The target was a bacterial cytotoxin: MEFIFTDRFKKSYKKLSKDEQKALHKKLSLMSRNTHHPSLRTKKVQGTNDIFECSVSMSIRMTWKYDRESIVLRVVGKHDEVLKNP

The starting antibody Fv, numbered sequentially along each chain, was: VH: QVQLVQSGAEVKKPGASVKVSCKASGYTLDFDEISWVRQAPGQGIEWMGWIIPDEDYTNYAQKVQGRVTMTTDRSTSTAYMDLRSLRSDDTAVYYCARVYLNFPVTSTSYIIIDVWGQGTTVTVSS VL: DVVMTQSPLSLPVTLGQPASISCRSSQSFSGRSSKSNLNWFQQRPGQSPRRLIYKVSSRDSGVPDRFSGSGSGTDFTLKISRVEAEDVGFYYCMQSNPNSETFGGGTKVEIK

The predicted pose of the binder on its target:
């Protein structure tokens, strides 16, 4: 599947440390083949119809949605910040 | 500068096994997917499987399922393809290839094979 | 299983003339961009495959302008506007499926 990087996602990505960016790239590799790979711990964001979250690291989450065969990446960051506006 | 360097040619008898190595040079094999394909003499390209190194997460083509194992060694930046119970129709040039996730300036990513190994000839004959 | 069908299988061409290679997929995997992960590779005699085109129509770095890709859905085309001697070899389409890759059977381009 292809990824679509929103402007919001790009801005939040730039705030990540180098180690956090590397952790994200590892998760994107898995997601390209299986958005439900066990290490992602993918789940639907409560209170939404179509927004999903997954674990990037212990404290870092990202959110996304499907658009046909595309994965639209919405935001990445600390758990509480991400879930405030997923 | 990014290269995939494969192990040398092998001659095997039917029933034997072969393990082909694919060493990353100019980058570290960490999480980029490696795809394995083969090309029998005078034939087209046949996909064999892929591996994502971080988790050793694999998927194999049905034709080789049960006979192939793909692994990585992160300490040496090397991917391996082990094909068992060899038959004469396994005679081919085997290629590893990096599947690259472009993490772009643009709004859309792409996932495509961007670097190929030089190939490893495996000959299976009685 | 996804099947990629190329035609023609053999394409003899006169130097300086155009060439056209067709590729058809049994299944389409289109994203938001409405373009498939459809790629074209060139394999010169005795060499590893080389990427020419990705995402249907995007040329790889260092690929001459005479190569162009087009198509949508299940039908795709590689065109060489003016064939040169160095263009001899095999051409393969490849679709990236969700869990696999599928190559076309190949097209041999040769000078007649």
């Amino acid at each position: 599947m292809e990824f679509i990087f929103t402007d919001r996602f790009k801005k939040s990505y730039k705030k990540l440390s180098k180690d956090e960016q590397k952790a994200l790239h590892k998760k994107l590799s898995l997601m390209s083949r299986n958005t439900h790979h066990p290490s992602l711990r993918t789940k639907k964001v409560q209170g939404t119809n179509d927004i999903f979250e997954c674990s990037v690291s212990m404290s870092i989450r990202m959110t996304w949605k499907y658009d046909r065969e595309s994965i639209v990446l919405r935001v990445v960051g600390k758990h509480d910040e991400v879930l405030k506006n997923p | 500068q990014v290269q995939l360097v494969q192990s040398g040619a092998e001659v095997k008898k039917p029933g034997a096994s072969v393990k082909v190595s694919c060493k990353a040079s100019g980058y570290t094999l960490d999480f980029d997917e490696i795809s394995w394909v083969r090309q029998a003499p005078g034939q087209g390209i046949e996909w064999m499987g892929w591996i994502i190194p971080d988790e050793d997460y694999t998927n194999y083509a049905q034709k080789v399922q049960g006979r192939v194992t793909m692994t990585t060694d992160r300490s040496t930046s090397t991917a391996y393809m082990d094909l068992r119970s060899l038959r004469s129709d396994d005679t081919a040039v085997y290629y590893c290839a990096r599947v690259y996730l472009n993490f772009p300036v643009t709004s859309t990513s792409y996932i495509i094979i961007d670097v190929w190994g030089q190939g490893t000839t495996v000959t299976v004959s009685s | 299983d996804v099947v990629m069908t190329q035609s023609p299988l053999s394409l003899p061409v006169t130097l300086g003339q155009p060439a056209s290679i067709s590729c058809r997929s049994s299944q389409s995997f289109s994203g938001r961009s409405s373009k498939s992960n459809l790629n074209w590779f060139q394999q010169r005699p005795g060499q590893s495959p080389r990427r020419l085109i990705y995402k249907v129509s995007s040329r790889d770095s260092g690929v001459p302008d005479r190569f162009s890709g087009s198509g949508s859905g299940t039908d795709f085309t590689l065109k060489i506007s003016r064939v040169e001697a160095e263009d001899v070899g095999f051409y393969y389409c490849m679709q990236s499926n969700p869990n696999s890759e599928t190559f076309g059977g190949g097209t041999k381009v040769e000078i007649k």

All structures and binding outcomes described here were predicted by computation, and none was measured in an assay.

## Variant 1

We begin in VH CDR3, with S to A at position 109. The serine paired backbones with target F3, made a side-chain hydrogen bond to it, and rested against F3 and F5. The replacement was predicted to be beneficial, and this variant became our template, the design to build on. Alanine kept the backbone pairing and F5 contact, while VL R32 and S33 gained hydrogen bonds to target E2. The hydroxyl was apparently dispensable beside these aromatic rings.

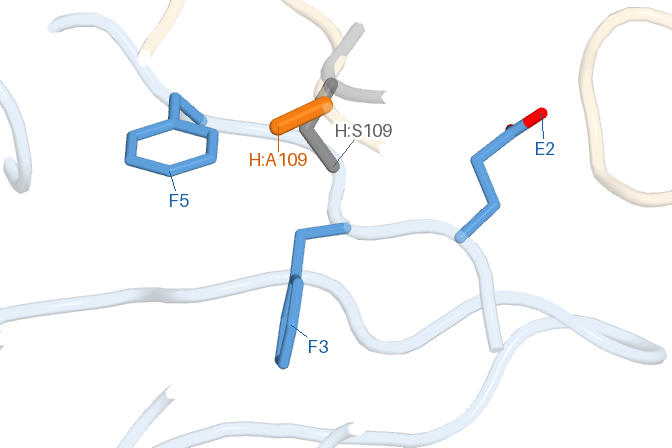
VH S to A at position 109, old side chain gray and new orange, with target E2, F3 and F5 in blue. In every panel, a dashed line is a polar contact in that particular model; the text goes by what most predictions agree on, which may be fewer bonds.

## Variant 2

Next came E to D at VH position 55, which lay against target H37. The prediction was strongly deleterious. No reliable binding arrangement emerged, so the contacts could not explain why one methylene mattered.

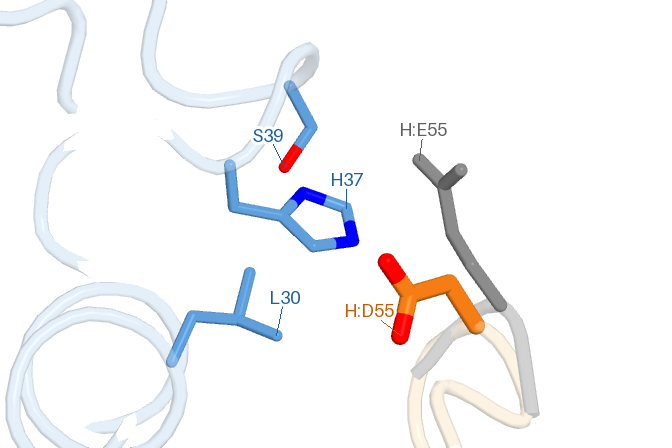
VH E to D at position 55, overlaid on the template's pose near target L30, H37 and S39.

## Variant 3

This variant paired E to Q at VH position 33, a salt-bridge partner of target R33, with S to Q at VL position 30, which grazed target E69. Predicted to be beneficial, both entered the template. VH Q33 hydrogen-bonded to target S29, S32 and R33, while VL Q30 stayed peripheral. An amide both donates and accepts hydrogen bonds, which may have suited this helix, though neither replacement was tested alone.

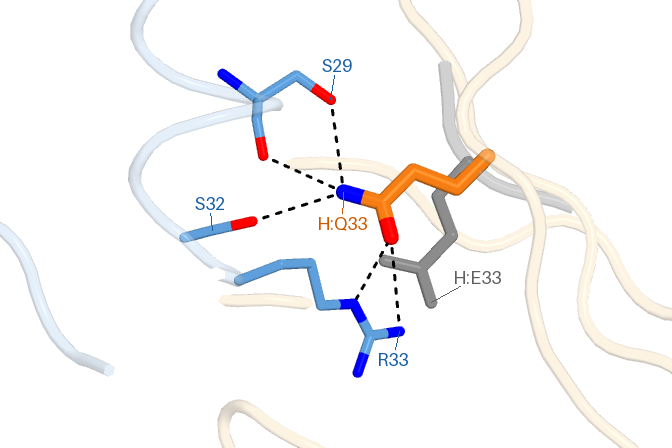
VH E to Q at position 33, with target S29, S32 and R33.

## Variant 4

E to D at VH position 55 returned, alongside VL replacements F to A at position 29, P to E at 98 and S to W at 100. The originals respectively touched target L30, grazed E69, touched R33 and grazed R33. The set was predicted to be deleterious. VH D55 now hydrogen-bonded to target H37 and VL E98 reached target M1, but VH I111 left target S32 and R33, perhaps outweighing those gains.

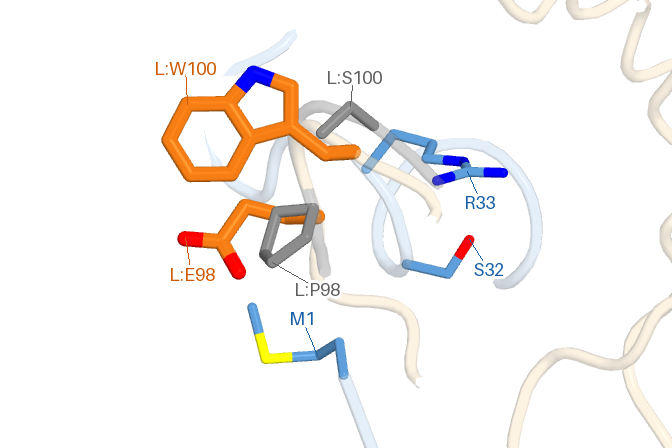
VL P to E at position 98 and S to W at 100, with target M1, S32 and R33.

## Variant 5

A to S at VH position 109, against target F3 and F5, accompanied F to D at VL position 29, near target E69. This was computed to be deleterious. Serine kept alanine's contacts, but VL D29 found no stable partner and VL R32 left target I4. Restoring the hydroxyl, or putting an acid near target E69, could have been responsible.

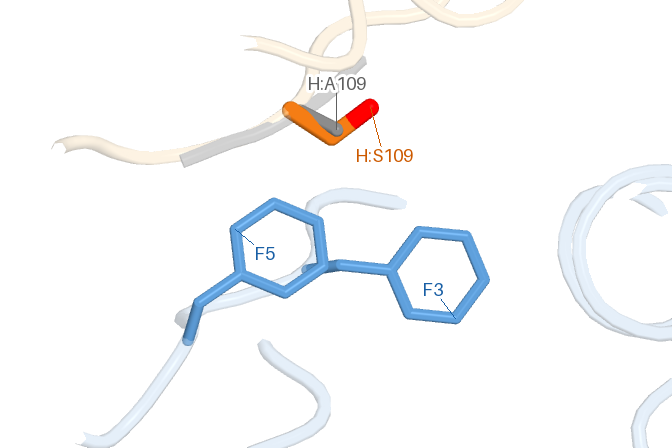
VH A to S at position 109, with target F3 and F5.

## Variant 6

VH took Q to L at position 33, E to N at 55 and F to V at 103; VL took E to D at position 101. VH Q33 had bonded to target S29, S32 and R33, VH E55 touched target L30, and VL E101 paired with target R33. VH F103 occupied a patch formed by target F5, F9, Y13, H25 and L28. The combination was predicted to be severely deleterious. It could not be placed reliably, possibly because polar and hydrophobic anchors changed together.

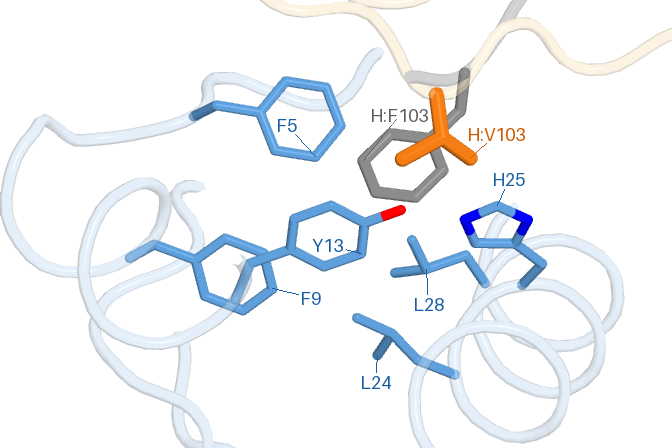
VH F to V at position 103, with target F5, F9, Y13, H25 and L28.

## Variant 7

These replacements were all in VH: D to N at position 30, Y to S at 57, F to I at 103 and T to G at 106. The originals respectively salt-bridged target K22 and K26, engaged L30, N34 and H37, occupied the F5 patch, and brushed F5. A strongly deleterious prediction followed. VH I103 retained target F5 and H25, but the others made only glancing contact. Losing the salt bridges and the tyrosine's broad surface plausibly contributed.

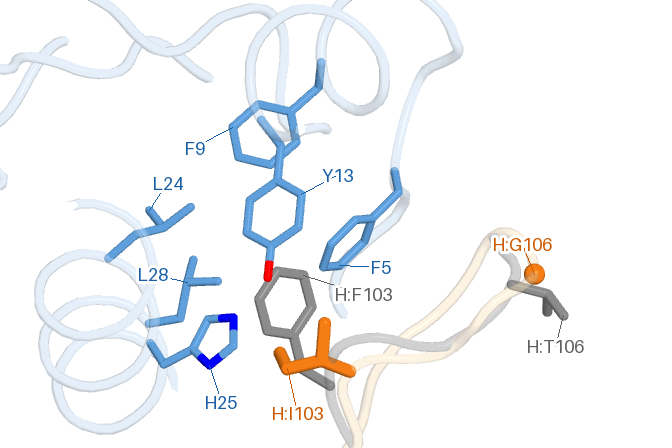
VH F to I at position 103 and T to G at 106, with target F5, Y13 and H25.

## Variant 8

Consider F to L at VH position 31, which lay along target K22, H25 and K26, its backbone bonded to S29. The predicted effect was neutral, so the template stood. Leucine kept only the lysine contacts, suggesting that an aliphatic side chain sufficed.

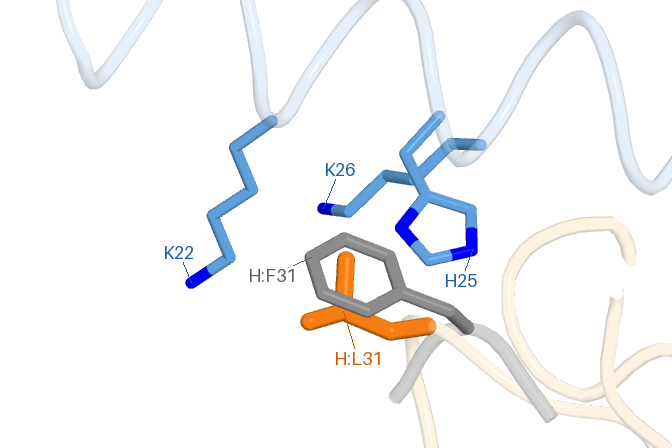
VH F to L at position 31, with target K22, H25 and K26.

## Variant 9

VH received T to Y at positions 106 and 108 and A to Y at 109, along target F3, I4 and F5. VL received P to E at position 98, against target R33. Together they were predicted to be deleterious. VH Y109 reached target L28, but VH L101 lost target F3 and L28, and VH Y108 gave up target I4. The rings may have crowded the loop.

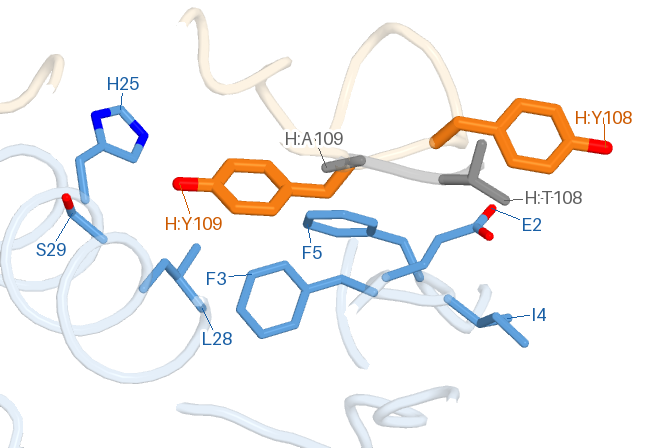
VH T to Y at position 108 and A to Y at 109, with target F3, I4, F5 and L28.

## Variant 10

What about F to L at VH position 103, in the target's F5 patch? It was modelled as neutral and was not kept. Leucine held target F5, H25 and L28 without reaching F9 or Y13, so hydrophobicity seemed more important than aromaticity.

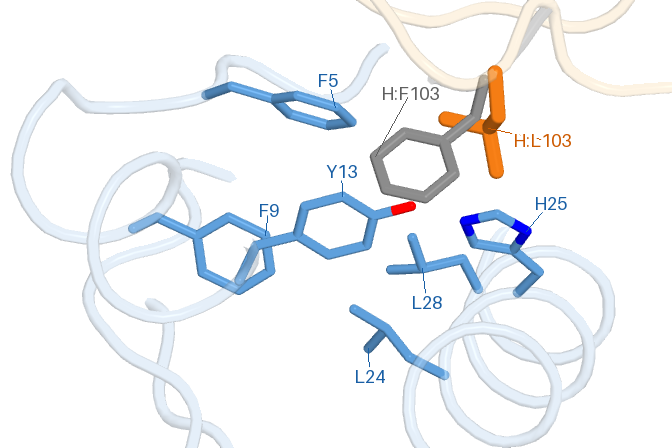
VH F to L at position 103, with target F5, F9, Y13, H25 and L28.

## Variant 11

VH took F to Y at position 31, Q to R at 33 and W to Y at 50, all facing the target helix from K22 to R33. VL took F to H at position 29, near target E69. The predicted result was highly deleterious, with no dependable pose. An arginine facing target R33 might have substituted repulsion for hydrogen bonding.

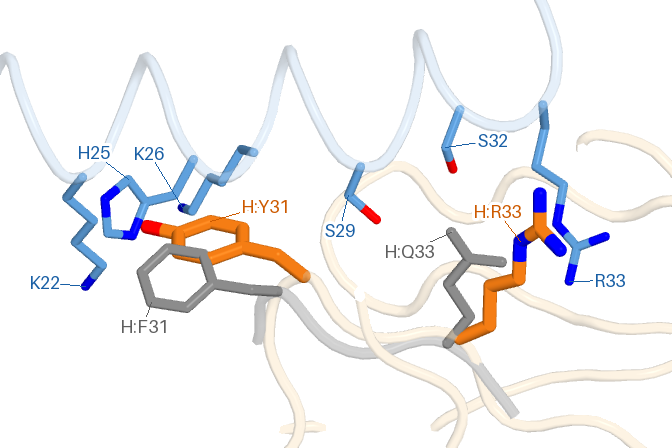
VH F to Y at position 31 and Q to R at 33, overlaid on the template's pose near target K26, S29 and R33.

## Variant 12

S to E at VH position 107 altered a residue that paired backbones with target F5. It was predicted to be neutral, leaving the template unchanged. Glutamate preserved the pairing, which presumably depended little on the side chain.

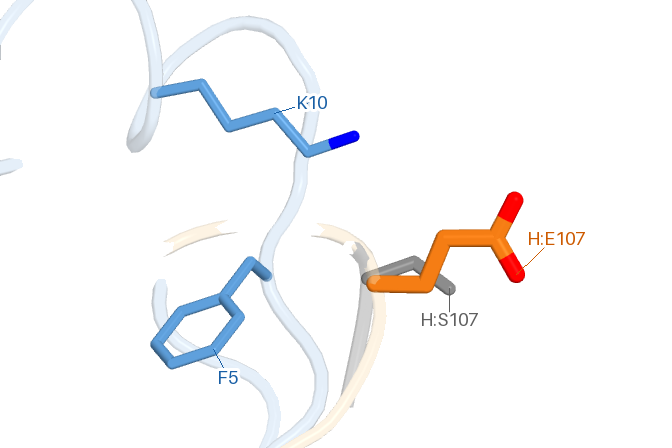
VH S to E at position 107, with target F5 and K10.

## Variant 13

T to S at VH position 106 joined N to S at VL position 99, sites that skimmed target F5 and R33, respectively. The computed outcome was neutral, and neither was retained. Both serines stayed at the fringe, where little was probably at stake.

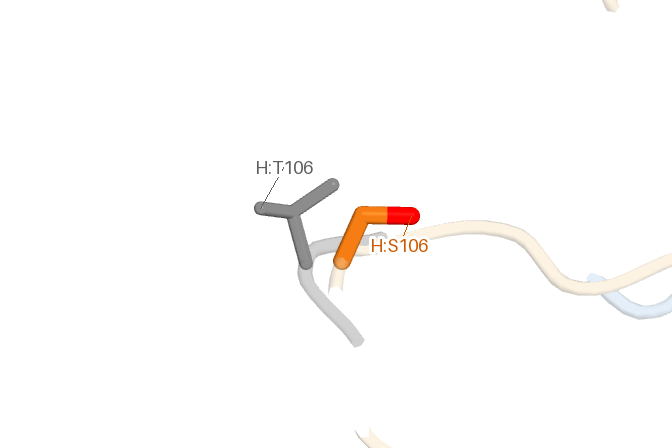
VH T to S at position 106, with no target residue near enough to draw.

## Variant 14

VL received S to K at position 33 and P to E at 98. The serine had hydrogen-bonded to target E2, and the proline touched target R33. This pair was predicted to be deleterious. Although VL E98 reached target M1, the lysine abandoned target E2, and VL R32 lost target I4 and D67. Disruption of VL CDR1 was one likely cost.

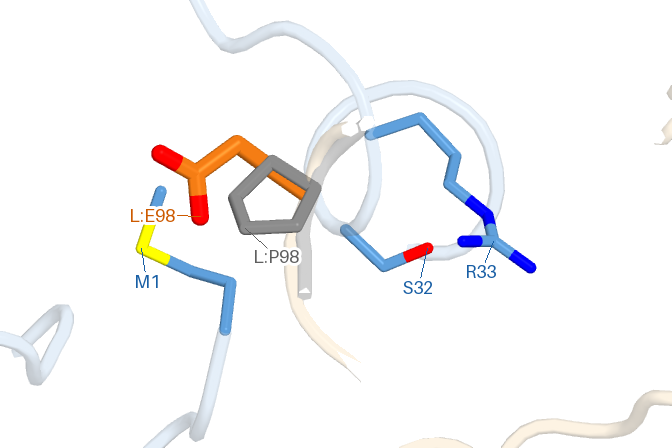
VL P to E at position 98, with target M1, S32 and R33.

## Variant 15

In VH came W to T at position 50, F to W at 103 and P to H at 104, previously against target R33, the F5 patch and Y13, respectively. VL added S to Y at position 33, a partner of target E2. The prediction was deleterious. VH W103 covered most of the patch, but the other new residues scarcely met the target, and VH Y57 lost its hydrogen bond to target N34. These scattered losses probably added up.

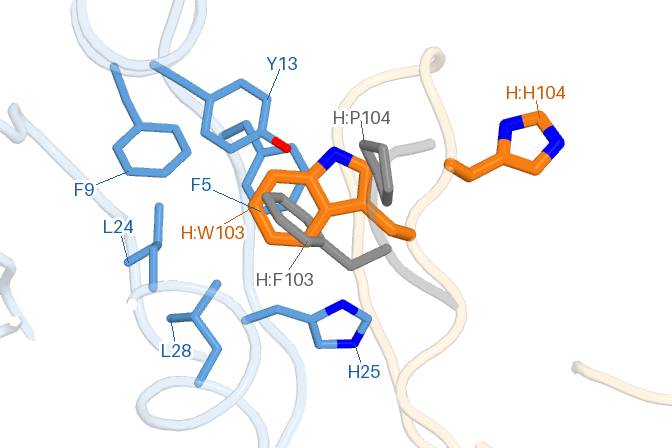
VH F to W at position 103 and P to H at 104, with target F5, F9, Y13 and L28.

## Variant 16

VH F to L at position 31 and F to I at 103 joined VL N to R at position 99 and S to R at 100. The phenylalanines had contacted the target's K26 helix and F5 patch; both VL residues grazed target R33. The combination was predicted to be beneficial and became the template. VH L31 kept target K26, VH I103 kept target F5 and H25, and the arginines remained marginal. Elsewhere, VH E55 bonded to target S39, VH P104 met target F5, and VL F29 met target E2, which lost its salt bridge to VL K55. A subtle repositioning may have helped, but no single replacement could be credited.

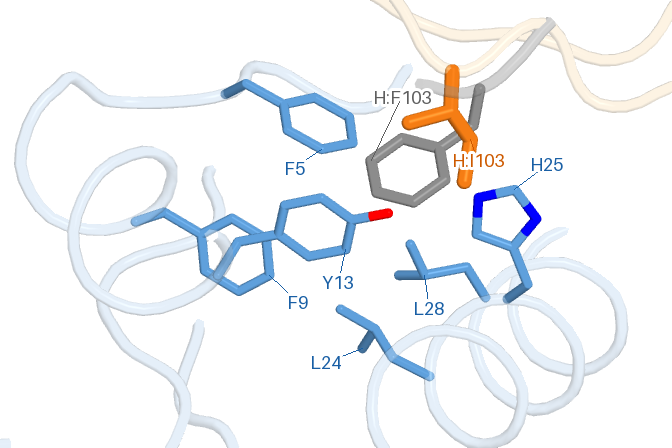
VH F to I at position 103, with target F5, Y13, H25 and L28.

## Variant 17

VH took Q to N at position 33, P to A at 104 and I to N at 111; VL took F to L at position 29. The originals respectively engaged target S29, S32 and R33; F5; S32 and R33; and E2 and E69. This was predicted to be strongly deleterious. VH N33 bonded only to target R33 and VH N111 to target S32, while the other two disengaged and VL Q30 lost its bonds to target E69. Reduced reach and hydrophobic contact were plausible causes.

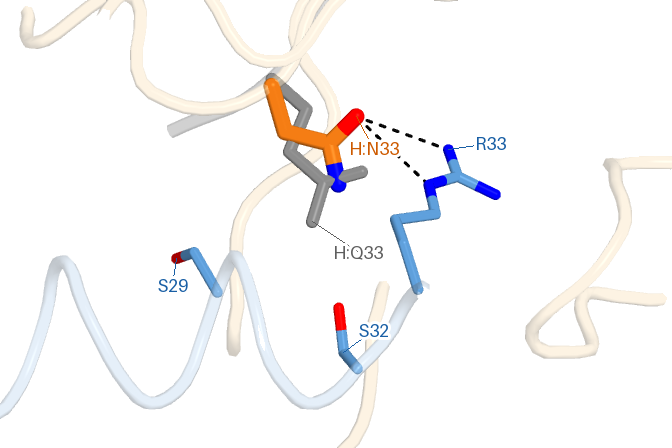
VH Q to N at position 33, with target S29, S32 and R33.

## The design and its lessons

Variant 16, which inherited the replacements of variants 1 and 3, was the best overall and was predicted to be far better than the start: VH: QVQLVQSGAEVKKPGASVKVSCKASGYTLDLDQISWVRQAPGQGIEWMGWIIPDEDYTNYAQKVQGRVTMTTDRSTSTAYMDLRSLRSDDTAVYYCARVYLNIPVTSTAYIIIDVWGQGTTVTVSS VL: DVVMTQSPLSLPVTLGQPASISCRSSQSFQGRSSKSNLNWFQQRPGQSPRRLIYKVSSRDSGVPDRFSGSGSGTDFTLKISRVEAEDVGFYYCMQSNPRRETFGGGTKVEIK

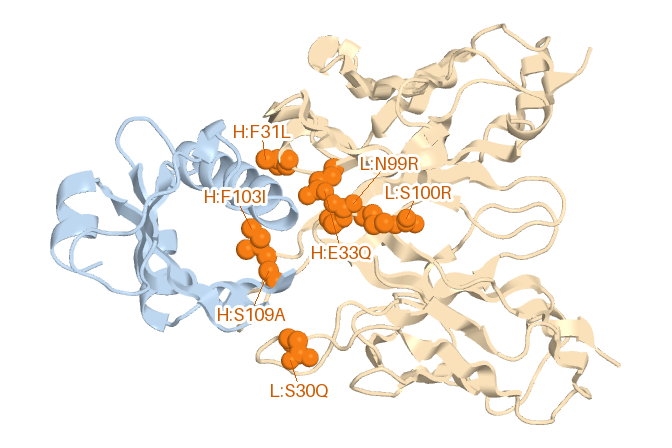
The final complex, target pale blue and binder pale orange, with side chains differing from the start as orange spheres.

Along the target's F3 to F5 strand, the predictions favored backbone pairing through VH 107 and 109, with alanine preferred at 109. The neighboring patch accepted phenylalanine, leucine or isoleucine at VH 103. On the target helix, the favored designs offered acids at VH 30 and 54 to K26, and tyrosine at VH 57 to L30 and nearby N34. They surrounded target R33 with VH Q33, W50 and I111 and VL P98 and E101, while VL R32 and S33 held target D67 and E2.

The clearest predicted liability was aspartate at VH 55. Tyrosines along the paired strand, glutamate at VL 98, and replacing VH Q33 or VL F29 also looked best avoided, although each was tried only in combination.